# Designing a minibinder for an Aspergillus ABM domain-containing protein

How does a small helical protein hold on to a surface that is part helix and part loop, with oily and charged groups side by side? Covering nonpolar side chains releases water and generally helps, while covering polar groups carries a cost unless they find new partners. This is the problem posed by our site on an ABM domain-containing protein from Aspergillus.

Target sequence: MSENLQFFTDLDPENPFTKQVQQTRGPVTLVNTFIVPQGKMDEFLRVWKDDAAFMKAQPGFLSAQLYRGVESNVIINVANWETSANLANAVLSSYFQENLKRYPEGLKICPQLLEKMAIPNLCTA

Starting minibinder, 64 residues: SEDEQFLANLKFFLDFLIELAERLAESDSPKEREQIKEQMLSIIDTMIDLIERFRERKRRRRRR

The two are predicted to dock like this:
Amino acid sequence: MSENLQFFTDLDPENPFTKQVQQTRGPVTLVNTFIVPQGKMDEFLRVWKDDAAFMKAQPGFLSAQLYRGVESNVIINVANWETSANLANAVLSSYFQENLKRYPEGLKICPQLLEKMAIPNLCTA
Amino acid sequence: SEDEQFLANLKFFLDFLIELAERLAESDSPKEREQIKEQMLSIIDTMIDLIERFRERKRRRRRR
């Protein structure tokens, strides 16, 4: 079976990531979901490590945690940034854009930009 | 389909360009304007690469 290029989707097409990240917001959390093609996990992780190292050095980077779905090829990265503009600049850099070519073909990517909600006695923001 | 996936990816980067164009139109800072222009060029380069990879994949399939 021929595998395609990487491809992006949005959970909420009316509010796509490309629009979200251009808003003036902060602090923000990126939840980026990857569906890694079978047999491609090591290849994915090699590229992701280079991207993460780059991101860690960017202005406004706060933290990141990578998760793997239990018995799954789903990977979720949860990253915190001081501002959406900081994240936008990092993603739009020539370095990050060039590194996109290195990810395995058929990788599905679903980014979502979030803000913490404060719910009394349950959640802090 | 592979064609639909390619078009979805192309649209993703086109949406970035539209948002960047809006920011460029609103910016009065020469430094910010130059940065936005560089970001737009980077996205255009990515889109060209996507198109070339898609074309090459289609050409290989026609030979098989």

All structures and binding changes here are computed from modelled interfaces, not measured.

The binder meets the target with two helices. On helix 1, F12, F13 and F16 lie against a largely nonpolar surface that includes target F8, V21 and L92. Helix 2 reaches from target N89 past Q97 and K101 to the loop at the target's N terminus. Each design mutates the parent sequence, meaning the best sequence so far. Residues belong to the binder unless they are introduced as the target's.

## Design 1: D49→Q and R61→S

The design carrying D49→Q and R61→S is predicted to associate with the target less readily than the parent sequence. On helix 2, D49 rests against target K101, while R61 has no lasting partner. Glutamine removes a negative charge beside a lysine, which may account for the loss. However, the variant has no reliable modelled placement, so its contacts cannot be checked.

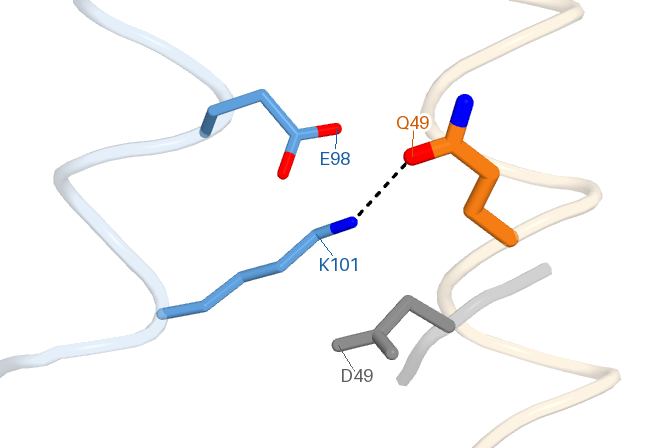
D49→Q near target E98 and K101, with the old side chain in gray, the new one in orange and target residues in blue. Each close-up shows one of several predicted models, with close polar atoms joined by dashes; only those that persist from model to model count as bonds in the text.

## Design 2: N9→L, F12→Q and D49→N

Together, N9→L, F12→Q and D49→N push predicted binding sharply downward. In the parent sequence, N9 hydrogen-bonds to the backbone of target Q6 and F8, F12 covers target F8 and T18, and D49 meets target K101. A leucine side chain cannot form those hydrogen bonds, glutamine lacks an aromatic face, and asparagine has no charge. Any of these losses could matter, and the model finds no convincing complex.

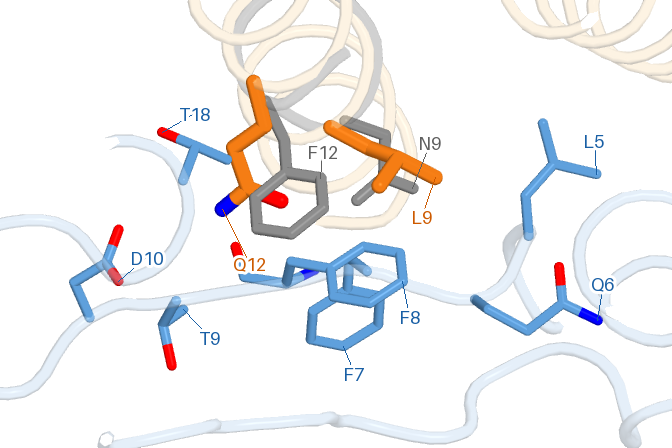
F12→Q and N9→L, overlaid on the parent's pose, beside target Q6, F7, F8 and T18.

## Design 3: F13→Y, F16→L and D45→E

With F13→Y, F16→L and D45→E, binding drops in the model. F13 touches target F8 and L100, and F16 nestles among target F17, T18, V21, V91 and L92. The new arrangement is uncertain, but an added hydroxyl at 13 or a smaller side chain at 16 plausibly spoils this nonpolar fit. D45 lies near the like charge of target E98, and glutamate keeps that charge.

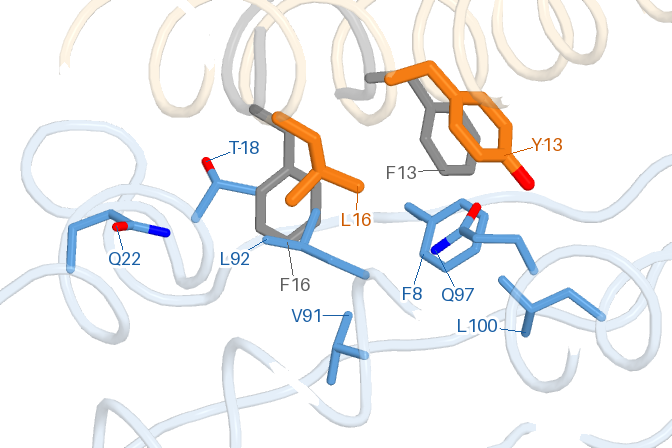
F16→L and F13→Y among target F8, T18, V91, L92 and L100.

## Design 4: E2→D, F13→Q and L50→M

The computed effect of E2→D, F13→Q and L50→M is unfavorable for binding. E2 has no consistent contact and L50 only grazes target L5, so suspicion falls on replacing the F13 ring with a polar amide beside target F8 and L100. With three mutations and no dependable structure, this remains an inference.

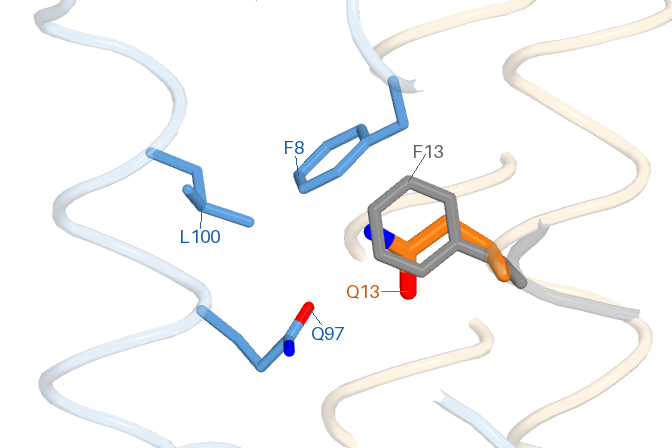
F13→Q beside target F8, Q97 and L100.

## Design 5: Q5→E and D49→H

Relative to the parent sequence, Q5→E and D49→H raise predicted affinity. Both positions keep their partners: residue 5 on helix 1 lies against target F7, and residue 49 against target K101. Elsewhere, S42 gains contact with target Q97.

These similar contacts do not explain the gain well. The histidine ring may offer the lysine's long chain a broader surface than aspartate or the earlier amides do, but neither mutation is tested alone. Both enter the parent sequence.

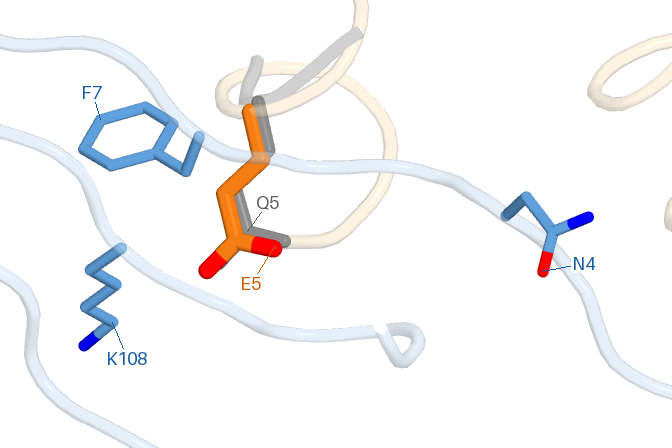
Q5→E with target N4, F7 and K108.

## Design 6: E5→D, F13→K and R53→N

The variant with E5→D, F13→K and R53→N is expected to bind far less readily than its parent, and it cannot be placed with confidence. Aspartate shortens the side chain lying on target F7, and asparagine shortens one that just brushes target E3, N4 and L5. Lysine at 13 seems the likeliest problem, because burying a charge beside target F8 and L100 would be costly.

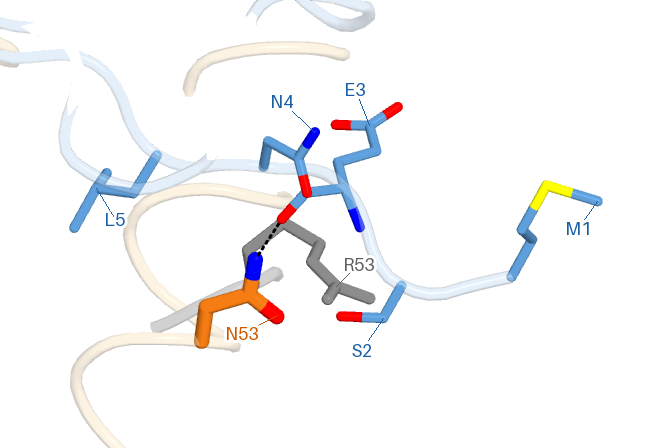
R53→N alongside target residues M1 through L5.

## Design 7: E5→Q, Q39→R and I43→M

E5→Q, Q39→R and I43→M send modelled binding steeply downward. On helix 2, Q39 hydrogen-bonds to target N89 and leans on target L92, while I43 touches target L92 and Q97. The longer arginine and methionine may fit poorly there, though no trustworthy structure shows it. Position 5, beside target F7, also gives up its recently acquired charge.

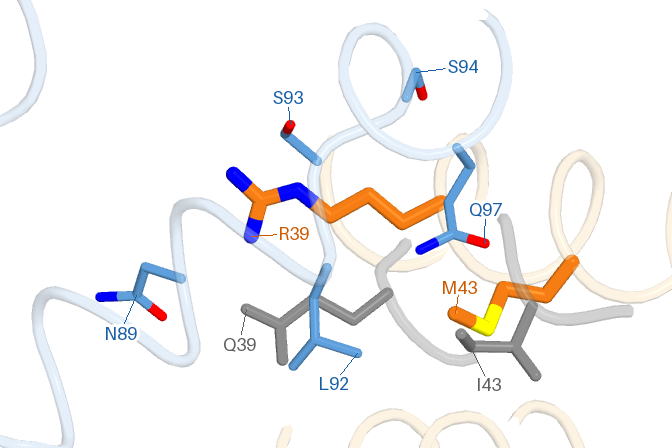
Q39→R and I43→M facing target N89, L92 and Q97.

## Design 8: F13→Y and R23→Q

When F13→Y and R23→Q are combined, predicted binding falls a long way and the binding geometry becomes unclear. Tyrosine again adds a hydroxyl near target F8 and L100, where it may lack a partner. Further along helix 1, R23 hydrogen-bonds to target Q22, and the shorter glutamine may not reach. Both designs containing Y13 lose ground, although neither isolates it.

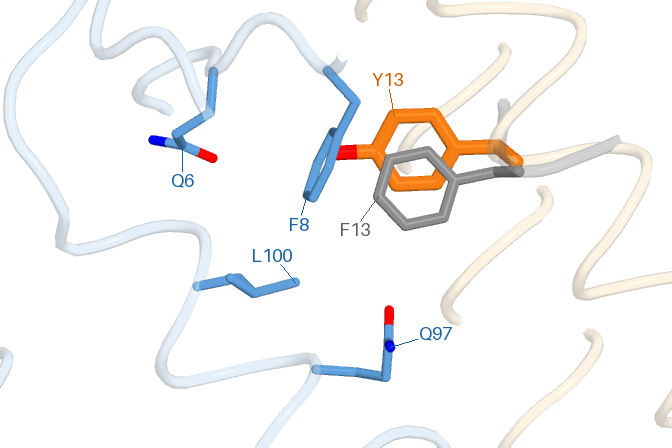
F13→Y near target Q6, F8, Q97 and L100.

## Design 9: Q39→K, S42→Q and L50→E

In the calculation, Q39→K, S42→Q and L50→E are strongly unfavorable for binding. Lysine replaces the amide that bonds to target N89, glutamine adds bulk where serine meets target Q97, and glutamate puts a charge near target L5. Lost hydrogen bonding, crowding and charge burial are all possible, and there is no settled complex to distinguish them.

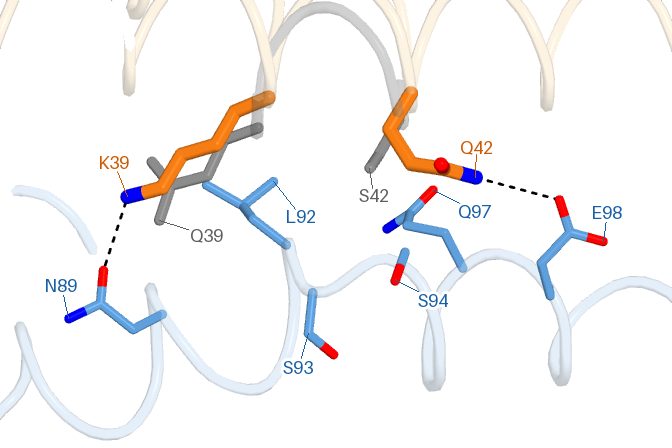
S42→Q and Q39→K opposite target N89, L92, S94 and Q97.

## Design 10: I43→Q and R60→L

Against the parent sequence, I43→Q and R60→L greatly lower predicted affinity. R60 makes no persistent contact, whereas I43 sits against target L92 and Q97. The variant's own contacts are unresolved, but the simplest reading is that target L92 is better served by a hydrocarbon neighbor at 43 than by an amide.

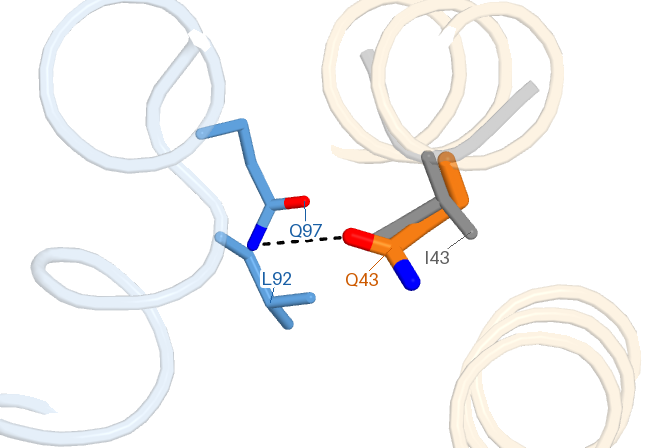
I43→Q beside target L92 and Q97.

## Design 11: E5→K and F16→Y

With E5→K and F16→Y, the binder is predicted to associate much less readily, and no clear binding mode emerges. Lysine reverses the charge next to target F7. Tyrosine adds a hydroxyl to the ring surrounded by target F17, T18, V21 and L92. Even one oxygen can be expensive in a snug, mostly nonpolar site, but the charge reversal could equally contribute.

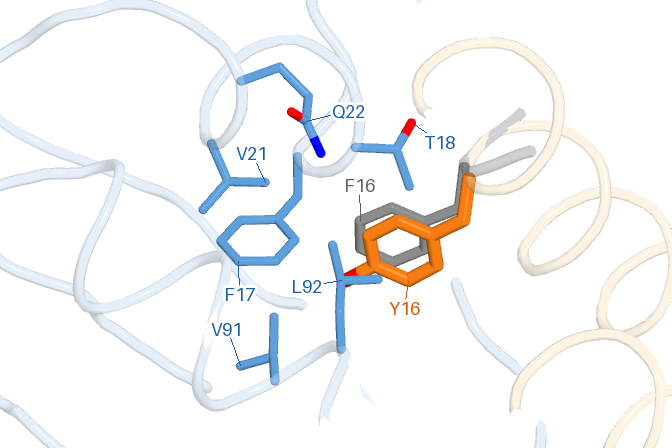
F16→Y among target F17, T18, V21, V91 and L92.

## Design 12: F13→V, F16→Y and R53→Y

F13→V, F16→Y and R53→Y drive computed binding far down. Valine is nonpolar, but it is small and less suited to a helix, and it may fall short of target F8 and L100. Y16 again brings a hydroxyl toward target V21 and L92, while Y53 replaces an arginine that skims the target's N-terminal loop. The model cannot position this variant reliably, so the causes stay entangled.

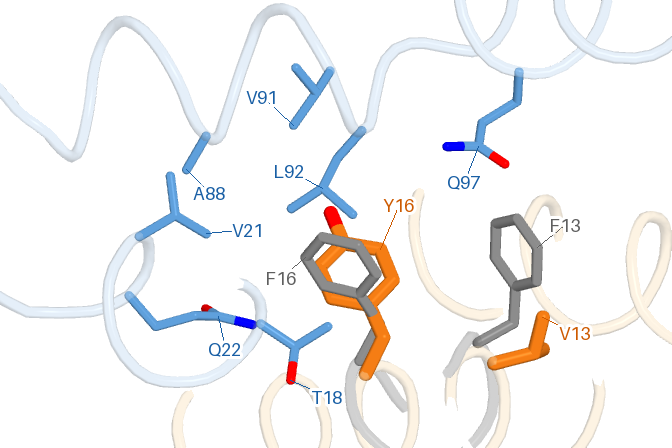
F16→Y and F13→V, overlaid on the parent's pose, with target T18, V21, V91, L92 and Q97.

## Design 13: N9→T, Q35→V and S42→A

With N9→T, Q35→V and S42→A, binding rises sharply in the model. N9 hydrogen-bonds to the backbone of target Q6 and F8. Its replacement, T9, keeps the bond to target F8 and adds packing against target F7 and F8. Threonine carries both a hydroxyl and a methyl group, which plausibly suits a loop offering exposed backbone beside aromatic rings.

On helix 2, A42 preserves the contact with target Q97, and alanine generally favors a helix more than serine does. V35 has no steady partner, where Q35 lightly touches target N89. Elsewhere, E5 gains a salt bridge to target K108, F6 reaches target L5, and F12 reaches target D10, while D15 leaves target T18. The credit belongs to the three mutations as a set, and all join the parent sequence.

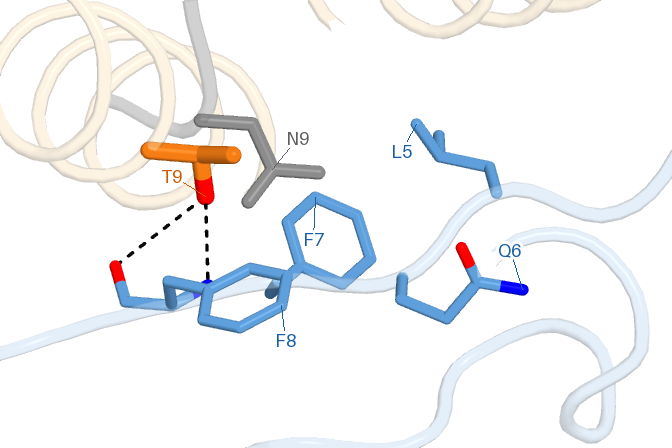
N9→T against target L5, Q6, F7 and F8.

## Design 14: E2→L, E5→D, L20→Q and I43→L

The predicted effect of E2→L, E5→D, L20→Q and I43→L is favorable for binding. L2 settles against target F7, which E2 hardly reaches, and D5 keeps both the contact with that ring and the salt bridge to target K108. Q20 and L43 still touch target L92, although position 43 lets go of target Q97.

Elsewhere, F16 trades target F17 for target V91, R57 gains contact with target L5 and a hydrogen bond to the backbone of target E3, and R23 loses its bond to target Q22. Better coverage of target F7 is a reasonable but unproven explanation. All four mutations are carried forward.

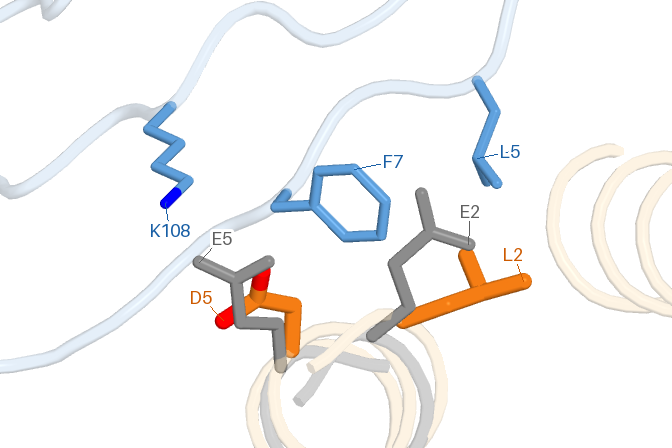
E5→D and E2→L near target L5, F7 and K108.

## Design 15: A42→L and H49→Y

Compared with the parent sequence, A42→L and H49→Y leave predicted affinity about level. Residue 42 shifts from target Q97 to target S93 and S94. Y49 retains histidine's contacts with target S2 and K101 and its bond to the backbone of target N4, and adds hydrogen bonding to target S2. Q20 also bonds to target Q22. Such bonds may merely replace those made with water, so extra contacts need not help. The parent sequence is unchanged.

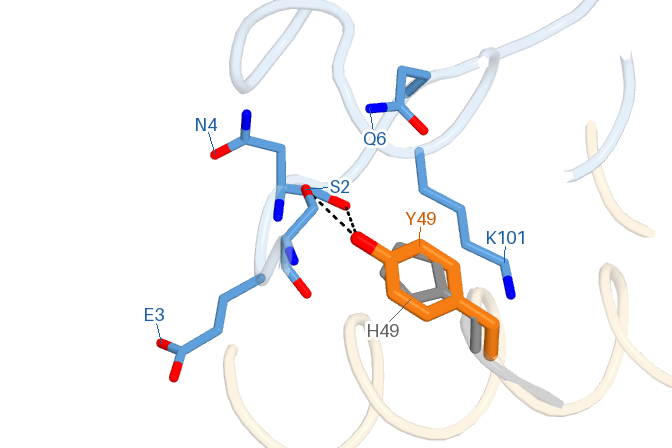
H49→Y with target S2, N4 and K101.

## Design 16: F16→P, R23→F and R53→K

The design with F16→P, R23→F and R53→K is computed to associate far less readily than its parent. F16 spans target T18, V21, V91 and L92, whereas P16 touches only target T18. Proline also lacks the backbone NH that a helix needs, making it the leading suspect.

F23 remains marginal near target Q22, and K53 keeps arginine's contacts with target E3, N4 and L5 while adding a bond to the backbone of target E3. Despite some new packing elsewhere, D5 loses its salt bridge to target K108 and T9 its backbone-to-backbone bond with target F8, suggesting a disturbance along helix 1.

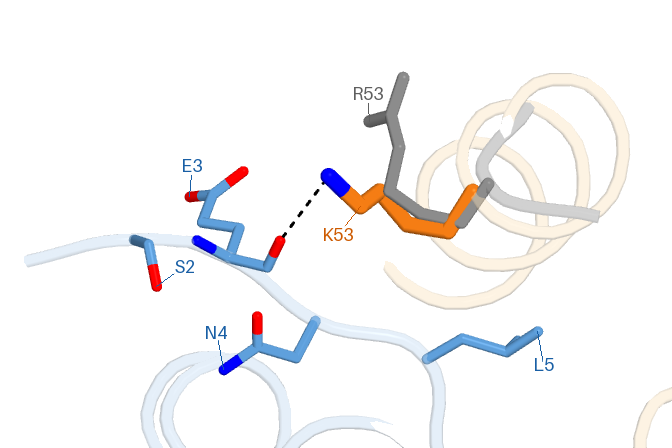
R53→K alongside target S2, E3, N4 and L5.

## Design 17: T9→N, F13→M and F16→S

T9→N, F13→M and F16→S pull predicted binding sharply downward, leaving no well-defined complex. Asparagine replaces the threonine fitted against target F7 and F8, flexible methionine replaces the ring on target F8, and serine is probably too small and polar to cover target V21, V91 and L92. Several neighboring anchors may therefore weaken at once.

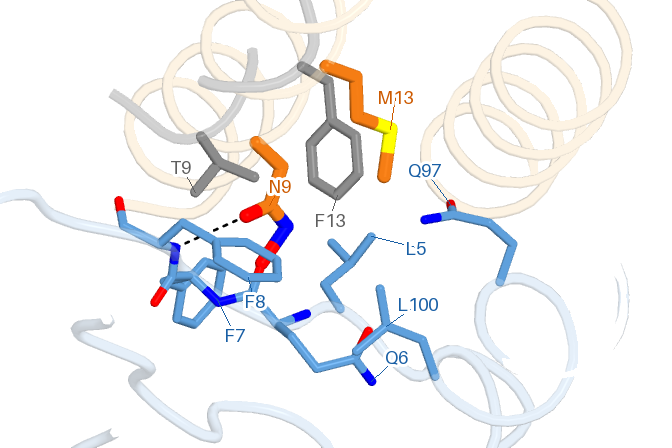
T9→N and F13→M near target F7, F8, Q97 and L100.

## What the predictions favor at this site

Design 14 is the best overall, with a confidently modelled interface and far better predicted binding than the start. Its net mutations are E2→L, Q5→D, N9→T, L20→Q, Q35→V, S42→A, I43→L and D49→H.

Final sequence: SLDEDFLATLKFFLDFLIEQAERLAESDSPKEREVIKEQMLALIDTMIHLIERFRERKRRRRRR

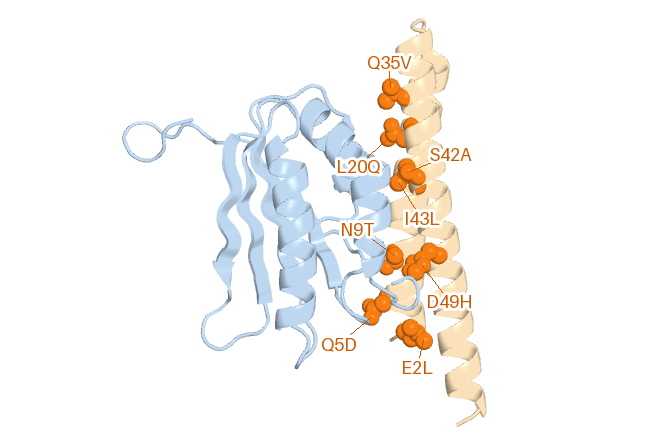
The final complex, with the target in pale blue, the binder in pale orange and side chains that differ from the start as orange spheres.

Every design changes several residues, so preferences at single positions are inferences. On helix 1, the predictions favor phenylalanines at 12, 13 and 16, which together cover target F8, T18, V21, V91 and L92. They also favor threonine at 9 to combine packing with backbone hydrogen bonding, an acidic residue at 5 for target K108, and leucine at 2 against target F7.

On helix 2, they favor glutamine at 39 for target N89 and leucine or isoleucine at 43 for target L92. Alanine at 42 with histidine at 49 serves about as well as leucine with tyrosine, either ring lying between target K101 and the target's N-terminal loop. R53 and R57 also hold that loop, and R57 pairs with target E105.

The changes to avoid are those found in designs with weaker predicted binding: positive charge at 5 or 39, glutamine at 42 or 43, and above all the replacement of the central phenylalanines with smaller, polar or helix-breaking residues, or even with tyrosine at 13 or 16.